# Reading a nanobody interface, swap by swap

The target is a SnoaL-like domain-containing protein from Cytophagales: MDSYQAKKLVTDYIEAYNRFDVAGMMAPLHDEVTFRNVAGGEVSLTTHGKAEFQAQAEQAKQYFSQREQRVTDWQIADNRVEVLIDYSAVAAMDFPNGLKTGDTLQLQGKSVFQFADGKIIAIDDIS

The starting binder is this nanobody: QVQLVESGGGLVQPGRSLRLSCAASGYSLIGQILAWYRQAPGKQRELVASILDARVIYYADSVKGRFTISRDNGKNTVYLQMNSLKPEDTAVYYCNVYEKDYWGQGTQVTVSS

A model of the two together, with the target as the first chain:
Amino acid sequence: MDSYQAKKLVTDYIEAYNRFDVAGMMAPLHDEVTFRNVAGGEVSLTTHGKAEFQAQAEQAKQYFSQREQRVTDWQIADNRVEVLIDYSAVAAMDFPNGLKTGDTLQLQGKSVFQFADGKIIAIDDIS
Amino acid sequence: QVQLVESGGGLVQPGRSLRLSCAASGYSLIGQILAWYRQAPGKQRELVASILDARVIYYADSVKGRFTISRDNGKNTVYLQMNSLKPEDTAVYYCNVYEKDYWGQGTQVTVSS
């Protein structure tokens, strides 16, 4: 897969995320996609396949009224795209840690994408 | 029909580690805000850690750097890794699905020489 096509798949995924468009997030994904959250060097969440990914993505829509992954840097290699992300969101509910509806959350992170069969097969969201 | 079952508690010496698990049945944990609370005798129940995803993880100041919350959606399970345990960590630990106010029955952790 050339670097232009890889960047397009990642861009489509991120733009769909920012629109709360789960169908658009799913479109660039391989049927066997693995999604992982990695925090402090440990995997804190894993989904396997499109069905688990979709269920996670649909549930996640309820927690924020606005959300944005803004890419600040790209590293594109053979079968791998890394992006640095400025993440911002506005809470749509009260969270157990004291974050209130309407509060802004801002974080920095990294996402790593891997590809198979012209699709995204692995996503690691790292913070 | 929803059941949350905590396990992994016990009596340990200060400085040791424990790993708590909470397995859910009758309800999918996918996409939910999951939390661990604890309650020492005579005290109010307090939030220890909560997790939505890798970007939205919170720890109480008293456990930050020592405790790690994680989840495995394929096993429908949430975990609490507790390192460098102190006598002040002695409590019953409860897992919780925040949005649904589902609670387990708790698991006792006792840190004592």
């Amino acid at each position: 897969m050339d670097s232009y096509q890889a960047k397009k798949l990642v861009t489509d995924y991120i733009e769909a995320y920012n629109r709360f468009d789960v169908a658009g997030m799913m479109a660039p994904l391989h049927d066997e996609v693995t999604f992982r959250n990695v925090a402090g060097g440990e995997v804190s969440l894993t989904t396997h396949g499109k069905a688990e990914f979709q269920a996670q993505a649909e549930q996640a829509k309820q927690y924020f009224s606005q959300r944005e992954q803004r890419v600040t840097d790209w590293q594109i290699a053979d079968n791998r795209v890394e992006v640095l992300i400025d993440y911002s969101a506005v809470a749509a509910m009260d969270f157990p840690n004291g974050l209130k509806t309407g509060d802004t959350l801002q974080l920095q992170g990294k996402s790593v994408f891997q590809f198979a069969d012209g699709k995204i097969i692995a996503i690691d969201d790292i913070s | 029909q929803v059941q949350l079952v905590e396990s992994g508690g016990g009596l340990v010496q200060p400085g040791r580690s424990l790993r708590l698990s909470c397995a859910a049945s009758g309800y999918s944990l996918i996409g939910q805000i999951l939390a661990w609370y604890r309650q020492a005798p005579g005290k109010q129940r307090e939030l220890v850690a909560s997790i939505l995803d890798a970007r939205v993880i919170y720890y109480a100041d008293s456990v930050k750097g020592r405790f790690t919350i994680s989840r495995d959606n394929g096993k429908n399970t949430v975990y609490l890794q507790m390192n460098s345990l102190k006598p002040e960590d002695t409590a019953v630990y409860y897992c919780n699905v925040y949005e649904k106010d589902y609670w387990g029955q708790g698991t006792q952790v006792t840190v004592s020489s």

The site spans target strands (N37, S44, Y87, D125, S127), a helical stretch (Q56 to Y63) and a loop (M93 to N97). Residues are numbered sequentially along each chain, without antibody numbering. Nothing here is measured in a lab: every structure and outcome is a computed prediction. All swaps are in the binder, and each mutant is compared with the best design so far, the current lead.

## 1. Positions 31 and 53

Does G to D at position 31, with D to N at position 53, tighten or loosen binding? The backbone of G31, in CDR1, hydrogen-bonds to target Q56 and Y63, while D53, in CDR2, grazes target N37.

Predicted binding is far looser, and no reliable pose emerges. Position 31 may lack room for a side chain, but the swaps are not separated.

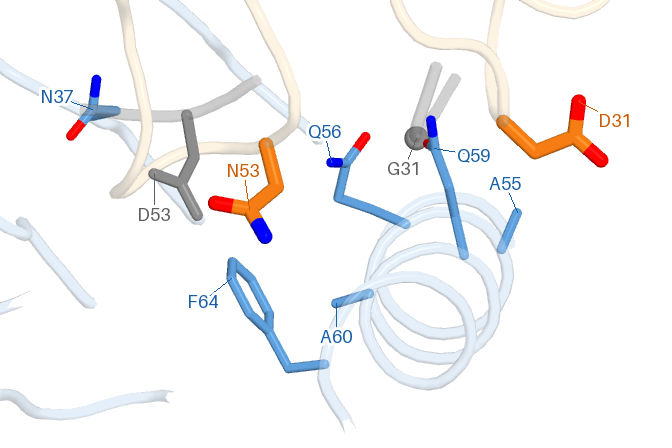
G to D at position 31 and D to N at position 53 near target N37, Q56 and Q59, with old side chains gray, new ones orange and target residues blue. In every panel, a dashed line is a polar contact in that particular model; some don't hold up in repeat predictions, and the text doesn't count them.

## 2. Positions 33 and 98

What follows from I to S at position 33 and Y to N at position 98? Both old residues pack against target M93, F95 and P96. I33 also meets target Y63, and Y98, in CDR3, hydrogen-bonds to the target's D94 backbone.

Decline, the prediction says, with no dependable pose. Small polar side chains probably cover this greasy patch poorly.

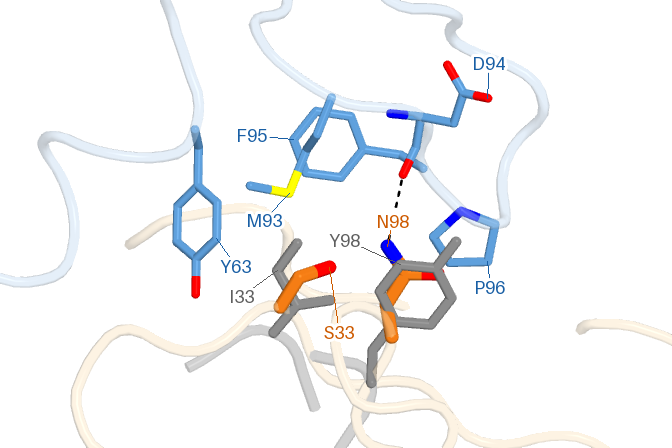
I to S at position 33 and Y to N at position 98 beside target Y63, F95 and P96.

## 3. Position 54

Is there any penalty for A to V at position 54? This CDR2 alanine rests on target N37, and its backbone hydrogen-bonds to target S127.

None; the prediction is a bonus, and this mutant becomes the current lead. V54 adds a backbone hydrogen bond to target N37 and packs on A39, D125 and S127, apparently filling spare room over the strands.

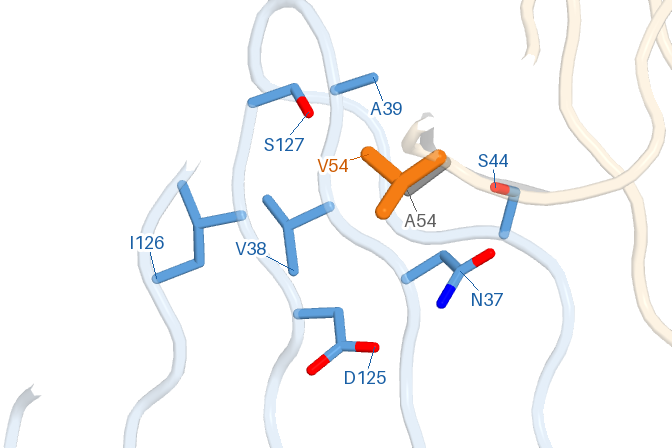
A to V at position 54 among target N37, A39, D125 and S127.

## 4. Position 53

Does D to I at position 53 hold the target more firmly? The aspartate only brushes target N37.

No, about as firmly in the prediction, so the lead stays. I53 reaches target Y63, F64 and Y87, but binder L52 leaves Y63 and binder R19 loses a salt bridge to target E42. Gains and losses may cancel.

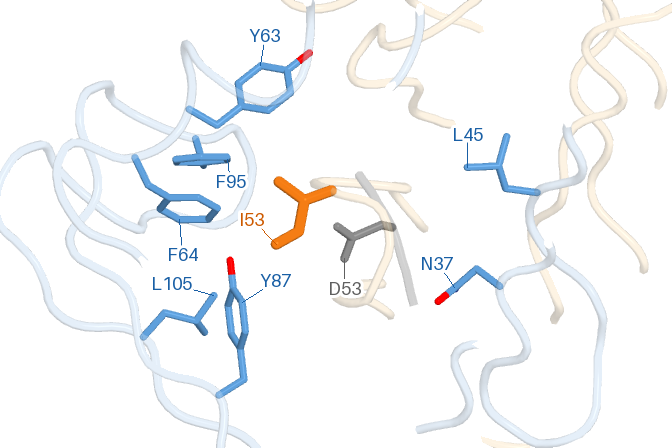
D to I at position 53 near target N37, Y63, F64 and Y87.

## 5. Positions 53 and 99

Would D to N at position 53, with E to N at position 99, outcompete the current lead? D53 skims target N37, and E99, in CDR3, packs on and hydrogen-bonds to target Y63.

Plausibly yes: predicted binding improves, and both swaps carry forward. N53 still skims target N37, and N99 just reaches M93, so contacts do not explain the gain. Shedding two negative charges may suit this acidic target.

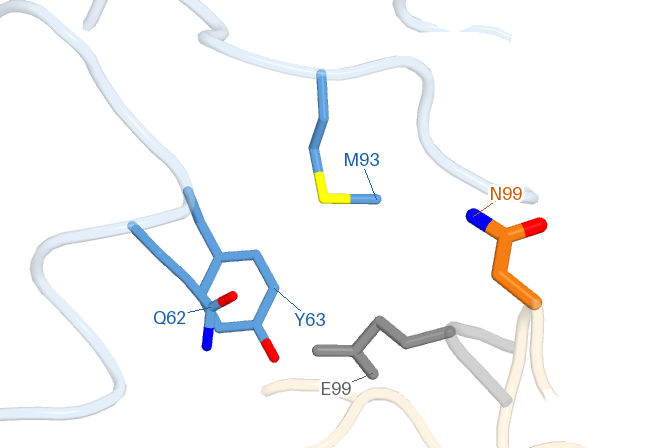
E to N at position 99 near target Q62, Y63 and M93.

## 6. Positions 54 and 55

Is binding tighter or looser with V to A at position 54 and R to W at position 55? V54 lies on target N37, A39, D125 and S127. R55 packs on target Y87 and L107 and forms a salt bridge with D125.

Tighter, by prediction, making this the current lead. W55 spreads across target Q69, I85, Y87, L107, G109, D125 and S127 and hydrogen-bonds to the I126 backbone. Filling this pocket likely outweighs the lost salt bridge, though the restored alanine may contribute.

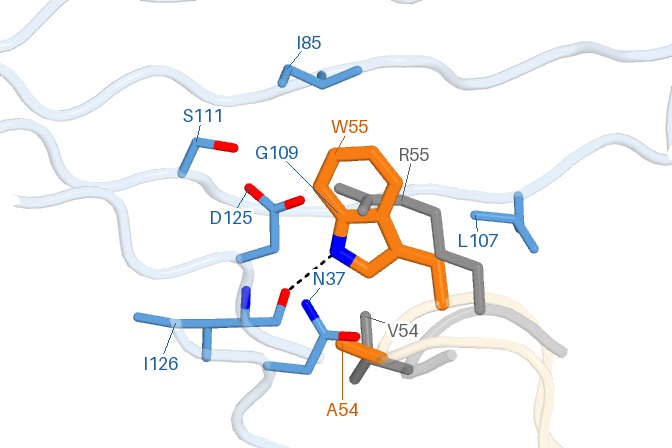
R to W at position 55 and V to A at position 54 among target N37, I85, L107 and D125.

## 7. Position 100

What verdict sums up the effect of K to Y at position 100? This CDR3 lysine makes no lasting target contact.

None. Predicted binding is about the same, and the lead stays. The tyrosine finds no steady partner either, which probably explains why.

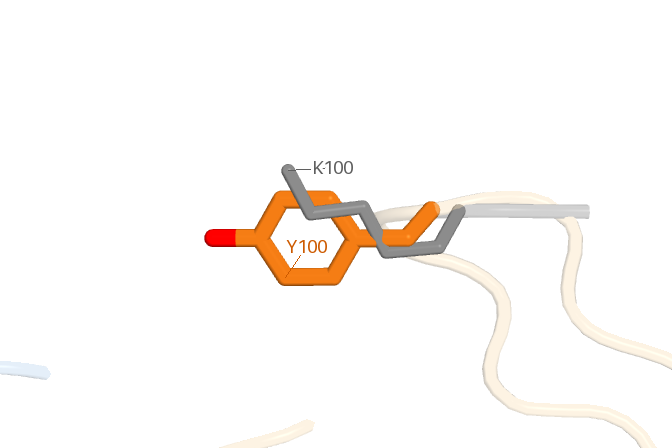
K to Y at position 100, with no target residue close enough to draw.

## 8. Positions 52 and 53

Do L to F at position 52 and N to I at position 53 carry a penalty? L52 packs on target Y63 and F64, and N53 grazes target N37.

Yes, a large predicted one. F52 adds target A60 and I53 brushes Q56, but binder A54 loses target D125 and binder W55 loses target I85. The pair may nudge CDR2 out of place.

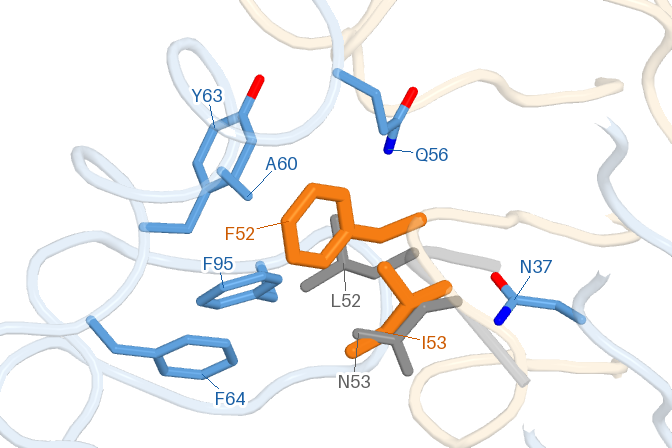
L to F at position 52 and N to I at position 53 near target N37, Y63 and F64.

## 9. Positions 50 and 56

Is the target held more firmly after S to G at position 50 and V to A at position 56? In CDR2, S50 rests on target P96, and V56 lightly touches target F64, F95, L105 and L107.

No, far less firmly in the prediction, and the pose becomes uncertain. Trimming both may leave gaps or make CDR2 too flexible.

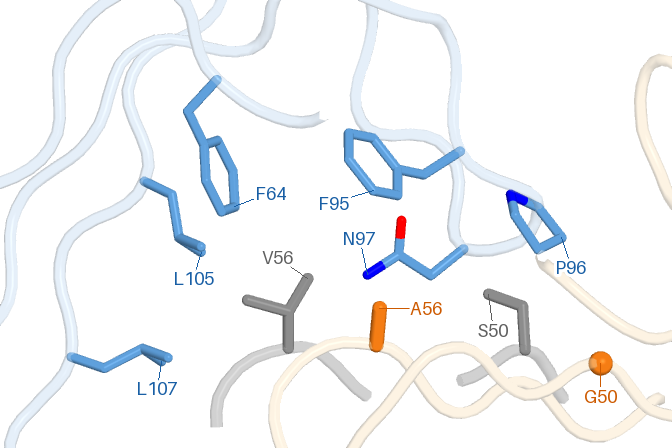
S to G at position 50 and V to A at position 56 near target F64, F95 and P96.

## 10. Positions 52 and 55

Would a mutant with L to V at position 52 and W to F at position 55 outcompete the current lead? L52 meets target Y63 and F64, while W55 fills the strand pocket and bonds to target I126.

It is predicted to lose by a wide margin. V52 trades target F64 for F95, and F55 keeps only Y87 and L107. Phenylalanine is smaller and lacks the ring NH, a likely cost, though either swap could matter.

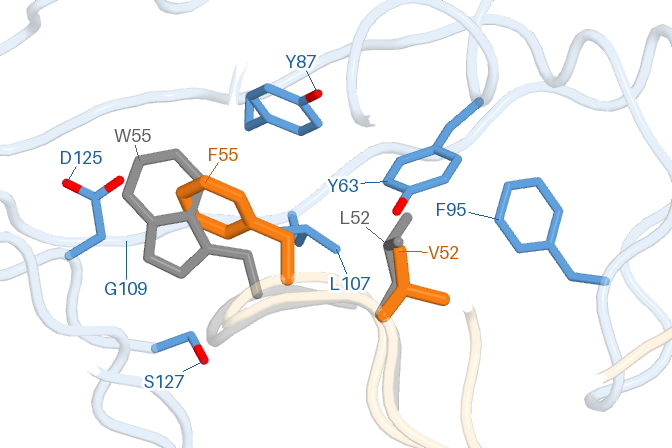
W to F at position 55 and L to V at position 52 near target Y63, Y87 and L107.

## 11. Positions 58 and 98

Do Y to H at position 58 and Y to R at position 98 bind more tightly or more loosely? Y58, in CDR2, packs on target N97, and Y98 covers target M93 to P96.

More loosely, the prediction says. H58 keeps its contact, but R98 has no stable partner, suggesting that the target loop prefers an aromatic ring there.

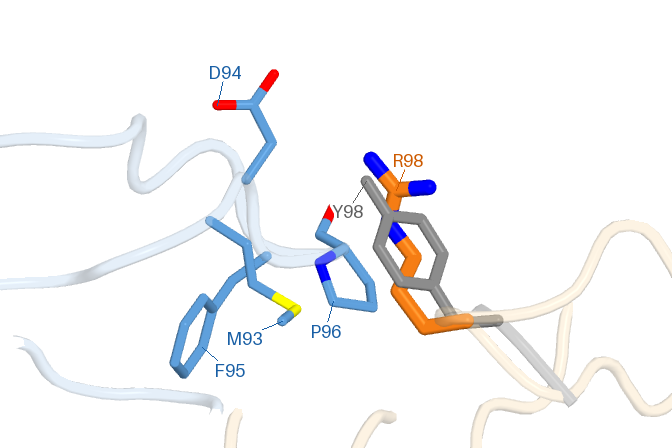
Y to R at position 98 beside target M93, D94, F95 and P96.

## 12. Position 33

What does I to V at position 33 bring? I33 packs on target Y63, F95 and P96, and its backbone hydrogen-bonds to Y63.

A predicted decline. V33 loses target F95 and the hydrogen bond. With these neighbors, the shorter side chain seems not to span the patch.

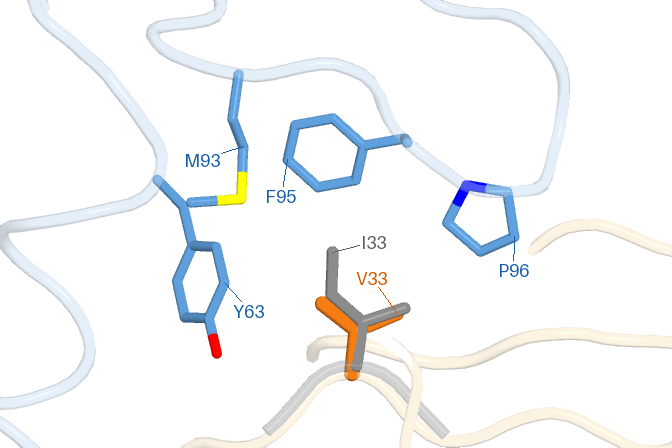
I to V at position 33 near target Y63, F95 and P96.

## 13. Position 56

Is there a penalty for V to L at position 56? The valine sits at the edge of target F64, F95, L105 and L107.

None is predicted, and no bonus either, so the lead stays. L56 packs on target F64 and L105, but binder L52 gives up F64, perhaps an even trade.

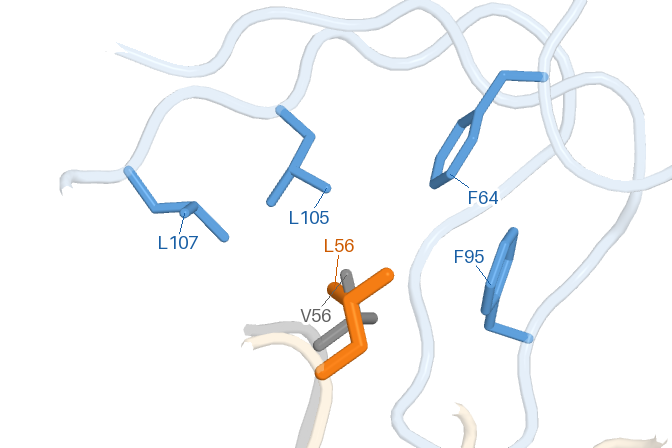
V to L at position 56 near target F64 and L105.

## 14. Position 53

Does N to I at position 53 leave the target more firmly bound? N53 has only a glancing contact with target N37.

No, predicted binding is far weaker. I53 merely brushes target N37 and Q56, while binder W55 loses its bond to target I126 and binder R19 its salt bridge. This swap alone could account for mutant 8. Isoleucine is tolerated in mutant 4, so the cost probably depends on neighbors such as W55.

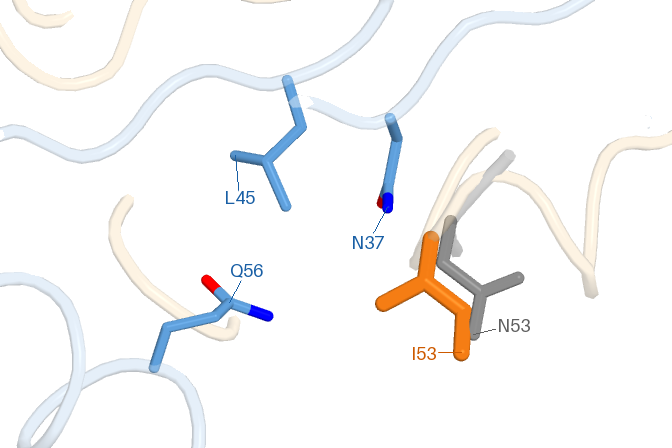
N to I at position 53 near target N37, L45 and Q56.

## 15. Positions 52 and 54

Would L to F at position 52, with A to T at position 54, outcompete the current lead? L52 lies on target Y63 and F64. A54 packs on target N37 and D125, with backbone bonds to N37 and S127.

No, it is expected to lose heavily. F52 moves to target F95, P96 and N97, T54 meets F35 but loses S127, and binder W55 loses its bond to target I126. The added bulk apparently shifts CDR2.

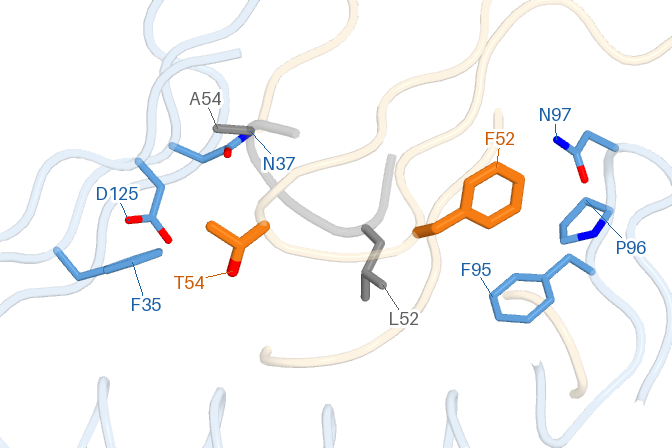
L to F at position 52 and A to T at position 54 near target F35, N37 and F95, with the old binder laid onto the new pose.

## 16. Positions 33, 56, 98 and 100

Is binding tighter or looser with I to V at position 33, V to L at position 56, Y to W at position 98 and K to Y at position 100? I33 packs on target Y63, F95 and P96, V56 grazes the F64 patch, Y98 covers M93 to P96, and K100 has no steady partner.

Tighter, as predicted, and all four carry forward. W98 packs on target D94, F95 and P96 and bonds to the D94 backbone. V33 now reaches target F95, L56 meets F64, and Y100 stays free. The other three swaps give no gain singly, which points to W98 or the combination, but W98 is never tested alone.

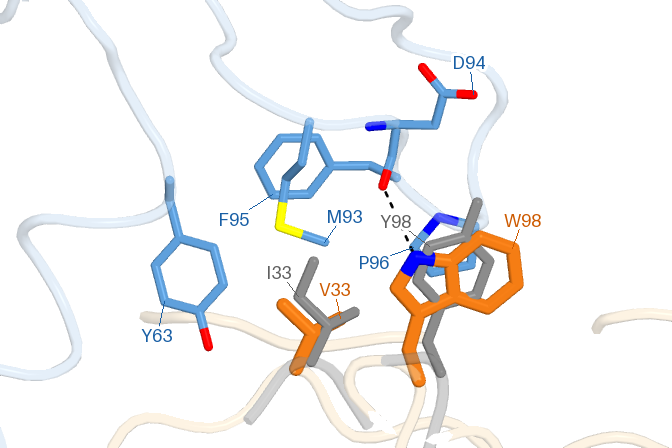
Y to W at position 98 and I to V at position 33 beside target Y63, F95 and P96.

## What this target wants

Mutant 16 is the best overall, with a confidently modelled interface and far better predicted binding than the start: QVQLVESGGGLVQPGRSLRLSCAASGYSLIGQVLAWYRQAPGKQRELVASILNAWLIYYADSVKGRFTISRDNGKNTVYLQMNSLKPEDTAVYYCNVWNYDYWGQGTQVTVSS

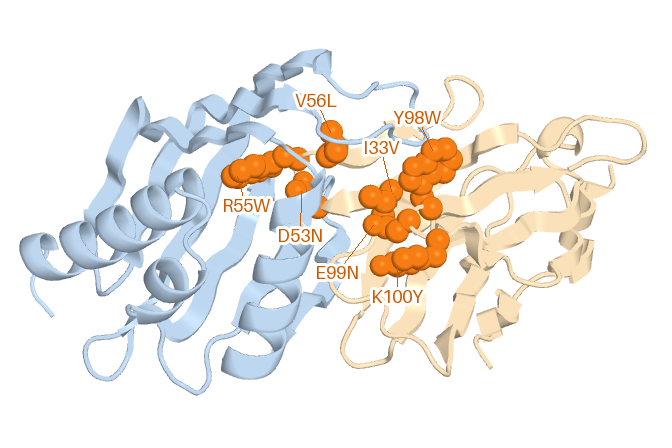
The final complex, with the target pale blue, the binder pale orange and side chains that differ from the start as orange spheres.

The predictions favor two aromatic anchors on the binder: W55 in the pocket around target Y87, L107 and I126, and W98 or Y98 on the target's D94 to P96 loop. Position 33 suits a branched hydrophobic residue against target Y63 and F95, with valine succeeding only alongside other swaps.

Around W55, they favor L52, N53, a small A54 and V or L at position 56. Neutral N99 accompanies a gain, and position 100 seems tolerant. G31 and the framework contacts along target E42 to T46 persist in the best design.

They disfavor I53 alongside W55. From paired swaps, they also caution against D31, S33, N or R at position 98, F55, resizing L52, and trimming positions 50 and 56 together.